Substitutions in a minibinder against a Pediococcus DUF1659 domain-containing protein

Target sequence (possibly one domain of the protein): MEKNWLKTAVAVTMSGEGHEDGLKRSFANMPEVVTDDQIKGLGNVLEAVSNDKFDFATVTTTEKIVNN

Starting minibinder, 93 residues: SEEVKKMLKLVEEKNPEVRKAAEEADKVILVQFGDKSAQVLTIGKKGVKLFEVEVEEDGDEVKVKVMGKMDVPLSKRKKAEEAMEKIKELEEQ

A model of the two together, with the target as the first chain:
Amino acid sequence: MEKNWLKTAVAVTMSGEGHEDGLKRSFANMPEVVTDDQIKGLGNVLEAVSNDKFDFATVTTTEKIVNN
Amino acid sequence: SEEVKKMLKLVEEKNPEVRKAAEEADKVILVQFGDKSAQVLTIGKKGVKLFEVEVEEDGDEVKVKVMGKMDVPLSKRKKAEEAMEKIKELEEQ
């Protein structure tokens, strides 16, 4: 069996004082490898442009498994 | 970098909204994530904007979509600029 990378997506969730729905941003076409420093950088930009703090990010990887 | 310059040209060519913001800007900072995702910060007299863009290839056609947009308050311009420059430095390592 062979694994082929198809997609990596990153979803960043912000949290804000006094509201339940902080800023959320999804990056659907990230490179195969996304480092912790790059994810922290994404969160830091969103903190810099908003009143929210970076809470967490989720990284989703999609792979194709080929039976050969 | 050469790849970053190519991405900026593509985004401006294929997306009129980003192109207009970039043409009116005094400074444009682009940070690229792979070959299909980028953030673009435009800083100008009419304001500061953050665009989140993705490249879509549809057969032979290339499109650039704005997945998110924020108007950045002038009071946060410097922080936004510094944060973008920090990611840009990570990209270059």

The site has two parts. A target helix, from Asp37 to Val49, offers a largely nonpolar face made of Gly41, Leu42, Val45, Ala48 and Val49, and leads into a loop at Ser50 and Asn51. Beside it, a target strand and loop, from Arg25 to Pro31, mix nonpolar side chains with polar groups and accessible backbone. The binder lays its helix 3 against the target helix, while its strands reach both parts.

All structures and binding effects described here are computed, and none is measured. Each variant is compared with the parent, meaning the best design up to that point, and substitutions are always in the binder.

1. Phe33Val is disfavored by the calculation. In the parent, this phenylalanine on strand 1 rests against target Met30 and Leu42, bridging the loop and the helix. The variant cannot be placed reliably on the target, so its contacts are unknown, but valine is probably too short to fill the space the ring occupies.

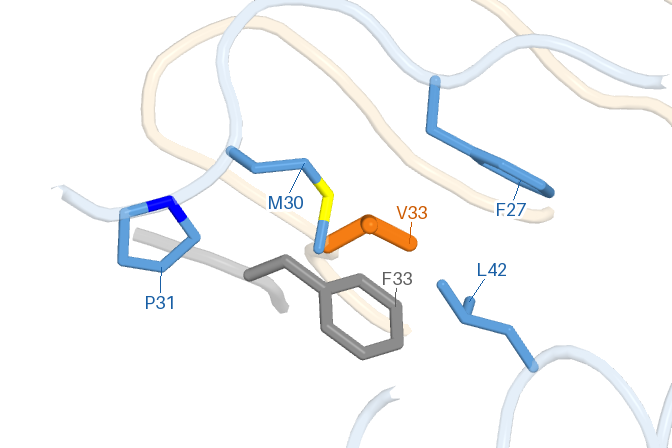
Phe33Val beside target Phe27, Met30, Pro31 and Leu42, with the old side chain in gray, the new one in orange and target residues in blue. Dashes in these pictures mark polar contacts in a single prediction; some don't hold up in repeat predictions, and the text doesn't count them.

2. With Gln39Lys, the modelled interaction gets weaker. The glutamine, on strand 2, only grazes target Phe27, Leu42 and Val45, and the lysine variant gives no dependable arrangement of the complex. Those neighbors are all nonpolar, so a likely cost is holding a positive charge where nothing compensates for it.

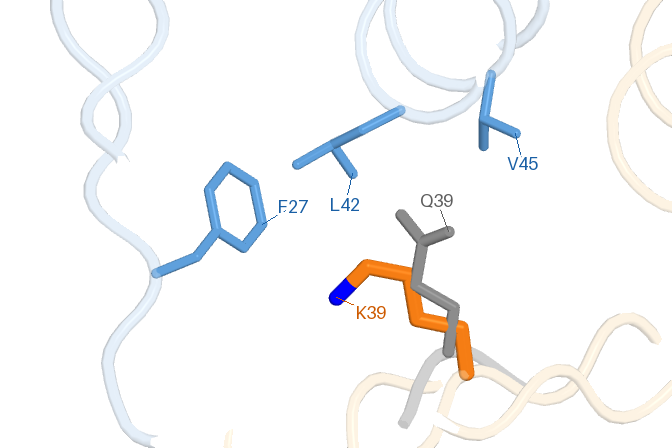
Gln39Lys with target Phe27, Leu42 and Val45.

3. The calculation disfavors Val55Leu. This strand 3 valine has no persistent contact with the target, yet with leucine the binder's placement becomes uncertain. The contacts do not explain the result, although a less stable sheet is possible, since valine generally suits strands better than leucine.

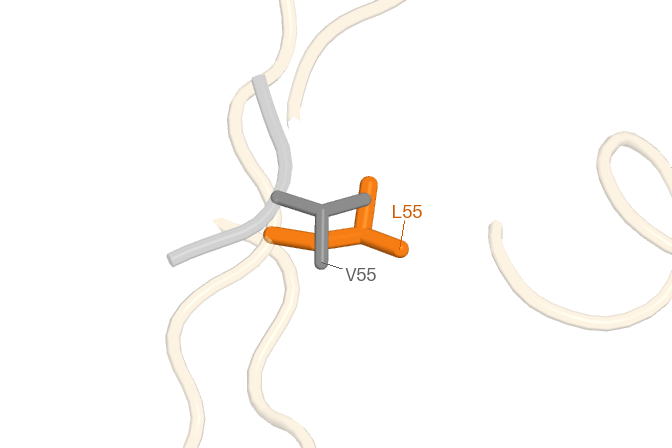
Val55Leu, with no target residue near enough to show.

4. Leu50Ile makes the modelled interaction much weaker. The leucine projects from strand 3 onto target Val45 and Val49, whereas the variant has no trustworthy binding geometry. The two side chains match in size and are both nonpolar, which points to shape: isoleucine branches next to the backbone and may put too little of its bulk out at the target helix.

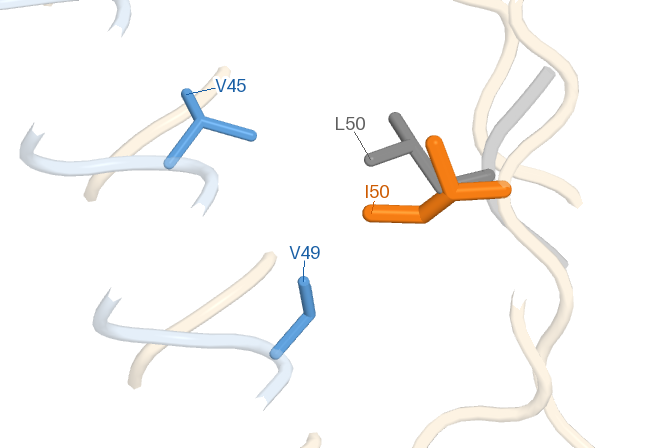
Leu50Ile with target Val45 and Val49.

5. Leu50Tyr is favored by the calculation and becomes the parent. Tyrosine keeps the contacts with target Val45 and Val49 and also reaches target Leu46, suggesting that a long, flat side chain covers this nonpolar face more fully. Elsewhere, binder Lys36 meets target Asn29 and binder Met70 meets target Ser50, while binder Glu54 stops packing against target Asn29. Binder Lys76 gains a hydrogen bond to the backbone of target Glu47 but lets go of target Val49 and Asn51.

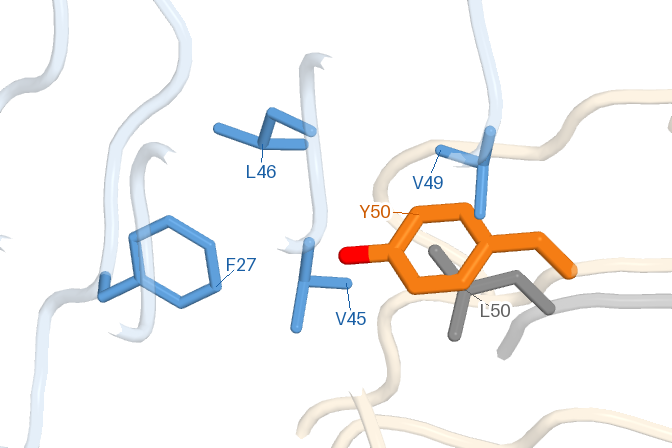
Leu50Tyr with target Phe27, Val45, Leu46 and Val49.

6. The modelled interaction gets stronger with Glu91Met, which is carried forward. The glutamate on helix 3 lies against target Gln38 and hydrogen bonds to it. Methionine gives up that bond but touches both Gln38 and Pro31 of the target, and its flexible, nonpolar chain plausibly suits the proline ring. Target Gln38 finds another hydrogen bond partner in the backbone of binder Leu90, and binder Ile87 shifts from target Leu42 to Gln38 and Val45.

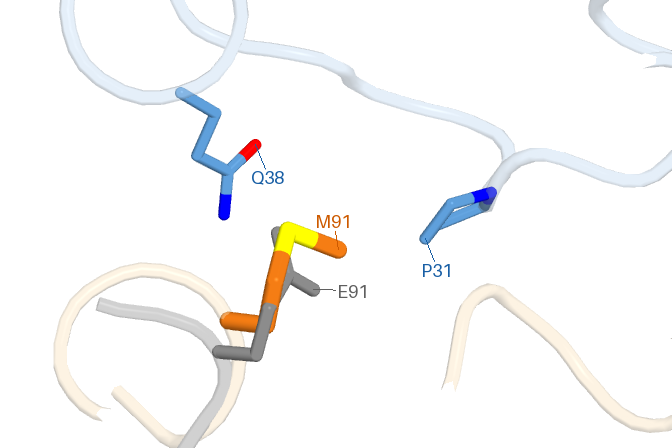
Glu91Met with target Pro31 and Gln38.

7. Lys76Ile weakens the modelled interaction. From helix 3, the lysine hydrogen bonds to the backbone of target Glu47 and Ser50 and leans on target Ala48. Isoleucine merely brushes that alanine. The end of a helix exposes backbone carbonyls, and a short hydrocarbon side chain has no donor to offer them, which probably accounts for the loss.

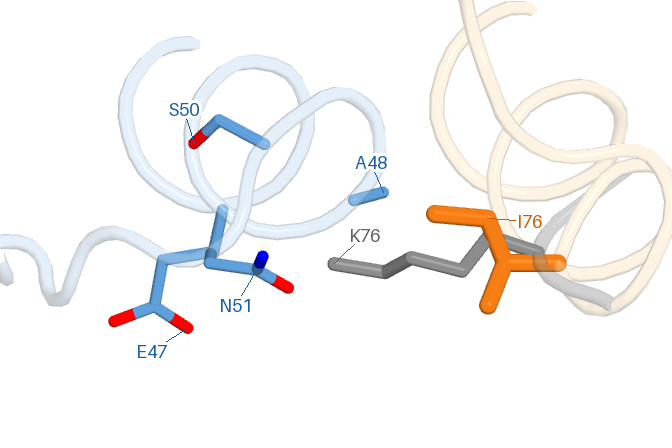
Lys76Ile with target Glu47, Ala48, Ser50 and Asn51.

8. Ala80Tyr is strongly disfavored by the calculation. The alanine on helix 3 sits against target Ala48. Tyrosine adds packing against target Val49 and a hydrogen bond to its backbone, but binder Lys76 loses its hold on target Glu47, Ala48 and Ser50. The ring seems to act as a wedge where the two helices approach closely.

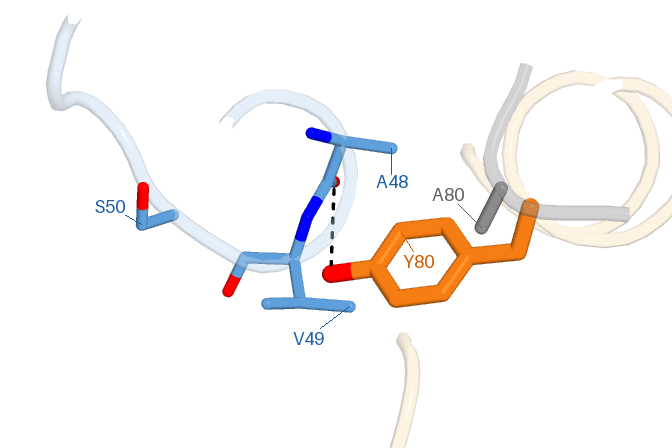
Ala80Tyr with target Ala48, Val49 and Ser50.

9. Arg77Lys leaves the modelled interaction about the same, and the parent is kept. Neither side chain at this helix 3 position makes lasting contact with the target. The positive charge is also conserved, so the interface presumably sees little difference.

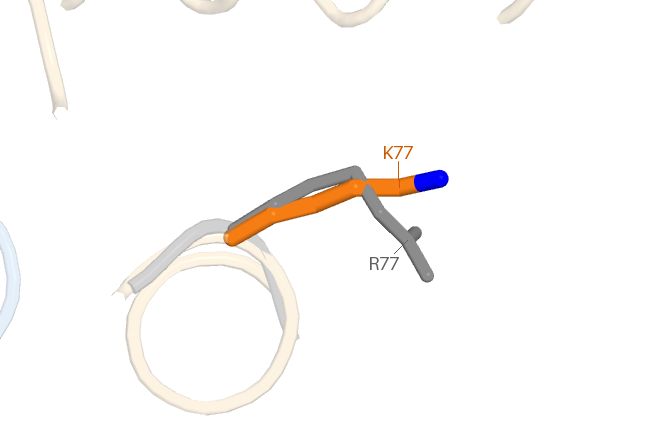
Arg77Lys, with no target residue close enough to draw.

10. With Ala80Leu, the modelled interaction becomes weaker. Leucine extends the contact from target Ala48 to Val49, binder Lys76 gains a hydrogen bond to target Asn51, and binder Ala83 reaches target Asn44. However, binder Gln39, Tyr50 and Val72 lose their packing against target Phe27, Leu46 and Val49, respectively. Extra bulk here appears to buy local contact at the expense of the wider fit.

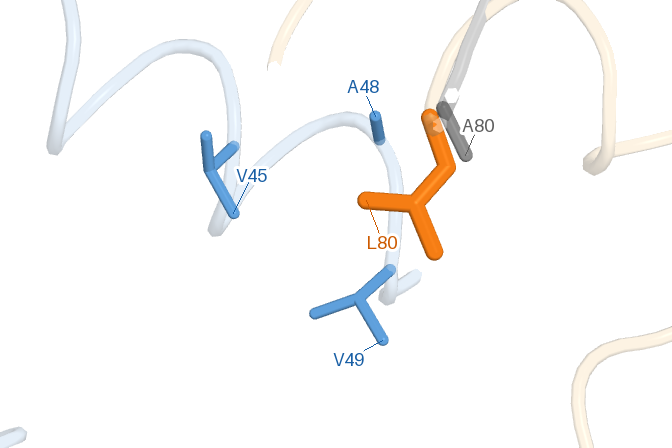
Ala80Leu with target Val45, Ala48 and Val49.

11. Lys76Arg is neither favored nor disfavored by the calculation, so lysine stays. Arginine keeps the hydrogen bond to the backbone of target Ser50, bonds to the backbone of target Ala48 in place of Glu47, and moves its packing from target Ala48 to Ser50. Together with the isoleucine result, this suggests that the position needs a long, positively charged donor, with some freedom in which carbonyls it reaches.

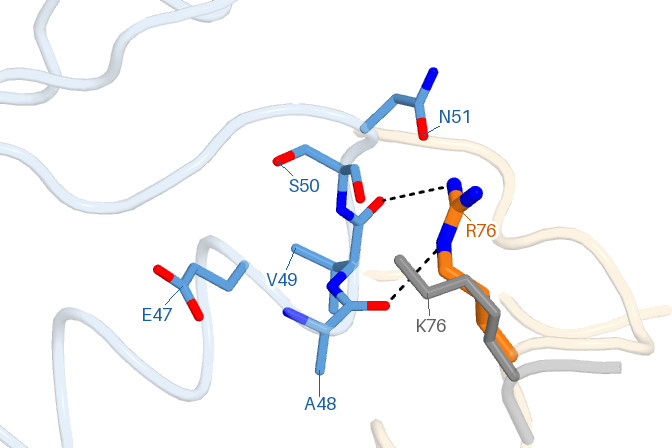
Lys76Arg with target residues Glu47 through Asn51.

12. Lys5Glu makes little difference to the calculation and is not kept. The position lies on helix 1, and neither residue engages the target consistently, which probably explains why a charge reversal is tolerated. A hydrogen bond appears between binder Glu54 and the backbone of target Ala28, without evident benefit.

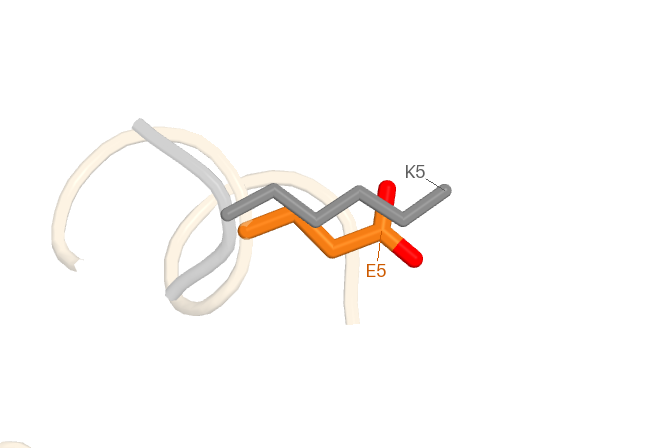
Lys5Glu, with no target residue within drawing range.

13. The modelled interaction is essentially unchanged by Ile87Thr, and isoleucine remains. On helix 3, the isoleucine covers target Gln38, Gly41 and Val45. Threonine keeps the latter two and hydrogen bonds to the backbone of target Gly41. Binder Phe33 picks up target Phe27 and binder Gln39 picks up target Val45, while binder Leu90 loses packing against target Gln38. These gains may roughly offset the smaller nonpolar surface.

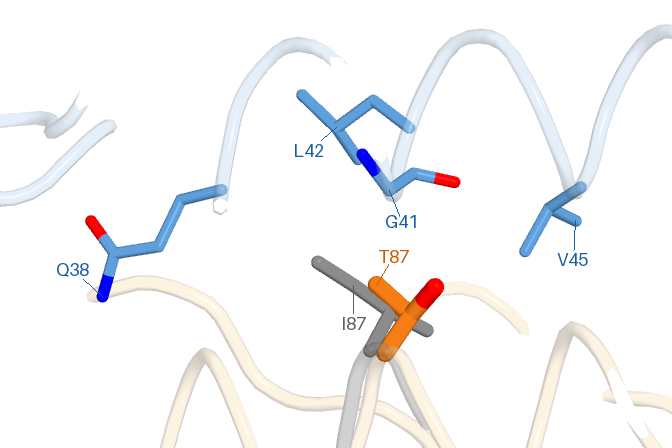
Ile87Thr with target Gln38, Gly41, Leu42 and Val45.

14. Lys36Gln is about neutral in the calculation and is not carried forward. Either side chain rests against target Asn29 from this binder loop, so the contact does not seem to depend on a positive charge. Binder Gln39 slips off target Phe27 at no clear cost.

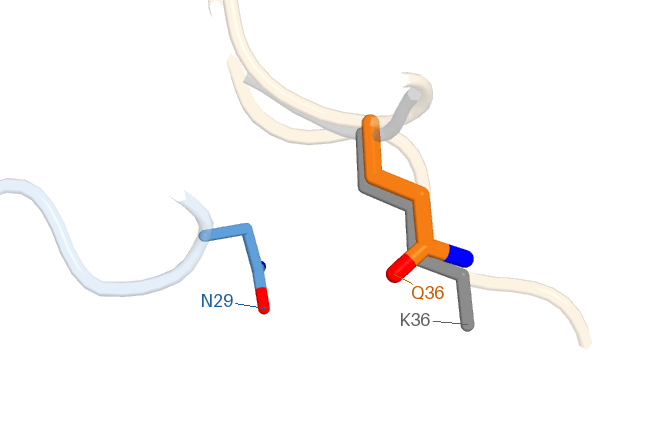
Lys36Gln with target Asn29.

15. With Gly34Tyr, the modelled interaction holds about level, and the parent stands. The glycine on strand 1 makes only glancing contact with target Asn29 and Pro31. Tyrosine spreads over target Trp5, Met30 and Pro31, and binder Phe33 gains target Phe27. There is evidently room for a ring, but the contacts do not show why the added packing brings no advantage.

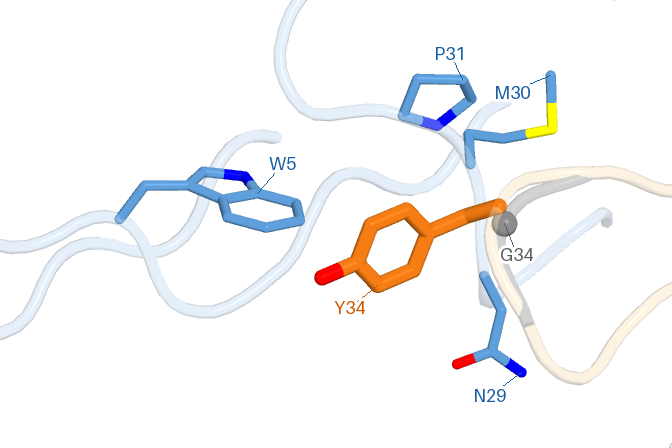
Gly34Tyr with target Trp5, Asn29, Met30 and Pro31.

16. The calculation is largely indifferent to Glu54Asn, which is set aside. In the parent, this strand 3 glutamate only skims target Ala28 and Asn29. Asparagine retains a faint contact with the latter, and binder Ser37 gains a hydrogen bond to that same target residue. Such a loosely engaged side chain probably contributes little, charged or not.

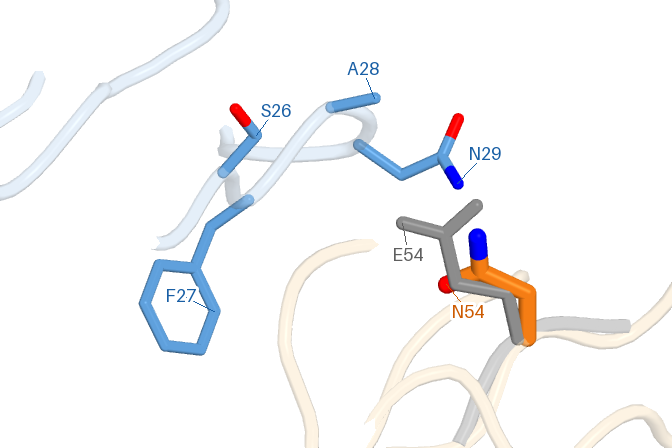
Glu54Asn with target Ser26, Phe27, Ala28 and Asn29.

17. Ala80Ile is disfavored by the calculation. Isoleucine touches target Val49 as well as Ala48, but binder Gln39 and Tyr50 come away from target Phe27 and Leu46, and binder Lys76 loses its bond to the backbone of target Glu47. Tyrosine, leucine and isoleucine all add contact here while disrupting it elsewhere, so size is the likely common problem.

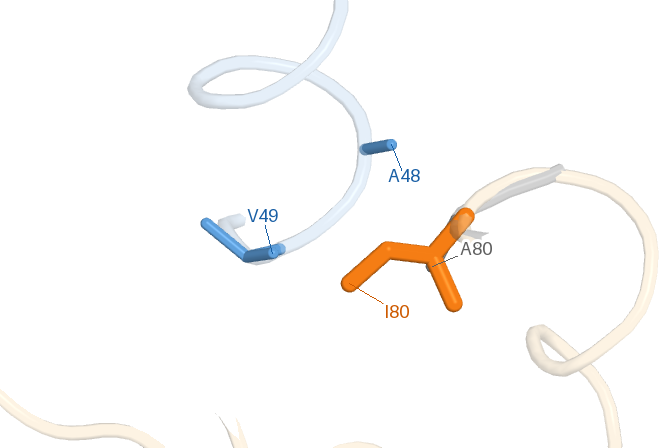
Ala80Ile with target Ala48 and Val49.

18. Gly34Ser strengthens the modelled interaction and joins the parent. Where glycine hardly reaches the target, serine hydrogen bonds to the backbone of target Asn29. Binder Phe33 gains target Phe27, binder Ser37 settles against target Asn29, and binder Ile87 moves from target Gln38 to Leu42, while binder Gln39 and Tyr50 lose target Phe27 and Leu46. Since tyrosine at position 34 is neutral, the benefit plausibly comes from a well-placed hydroxyl more than from added surface.

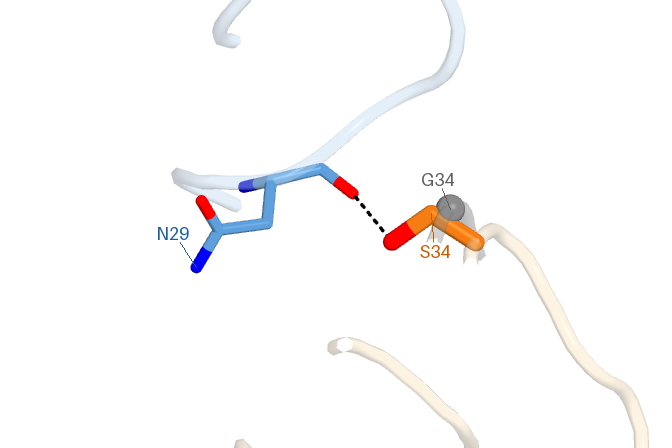
Gly34Ser with target Asn29.

19. Glu52Arg has no appreciable effect on the modelled interaction, and glutamate is retained. The strand 3 glutamate forms a salt bridge with target Arg25 and lies against target Phe27. Arginine loses the bridge, keeps the ring contact and hydrogen bonds to the backbone of target Ser26. One polar contact apparently stands in for the other, despite the reversed charge.

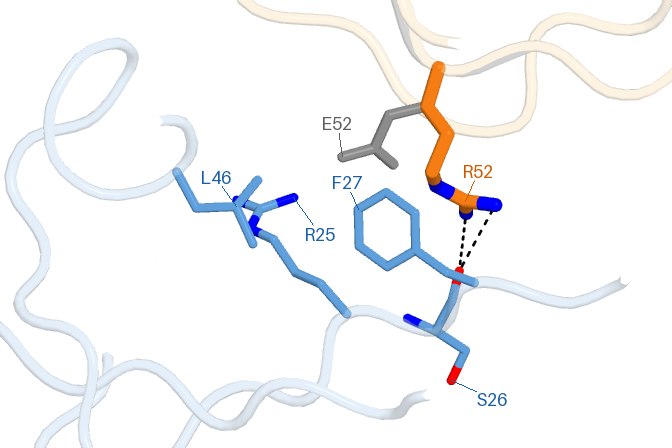
Glu52Arg with target Arg25, Ser26, Phe27 and Leu46.

The best design is Gly34Ser/Leu50Tyr/Glu91Met. The calculation favors it over the starting design by a wide margin, and its interface is predicted with confidence.

Final sequence: SEEVKKMLKLVEEKNPEVRKAAEEADKVILVQFSDKSAQVLTIGKKGVKYFEVEVEEDGDEVKVKVMGKMDVPLSKRKKAEEAMEKIKELMEQ

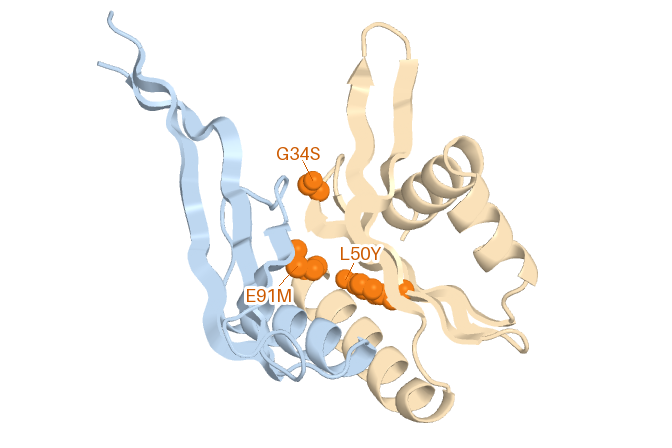
The whole final complex, with the target in pale blue, the binder in pale orange and the side chains of Gly34Ser/Leu50Tyr/Glu91Met as orange spheres.

Against this target, the predictions favor a closely fitted nonpolar center. Binder Tyr50, Val72, Ala83, Met84 and Ile87 cover the target helix around Val45 and Val49, and binder Phe33 covers target Phe27 and Met30. Among the residues compared, aromatics do best at binder positions 33 and 50, and methionine is preferred to glutamate at binder position 91, next to target Pro31 and Gln38. Binder position 80 is best kept as small as alanine against target Ala48.

At the edges, the predictions favor hydrogen bonds to the target backbone: serine at binder position 34 for target Asn29, and lysine or arginine at binder position 76 for the end of the target helix. Binder positions 5, 36, 52, 54, 77 and 87 each tolerate the alternative tried. The binder changes to avoid are bulk at 80, a nonpolar residue at 76, lysine at 39, leucine at 55, and the beta-branched valine at 33 or isoleucine at 50. Added contact alone does not ensure stronger predicted binding, especially when it disturbs the fit nearby.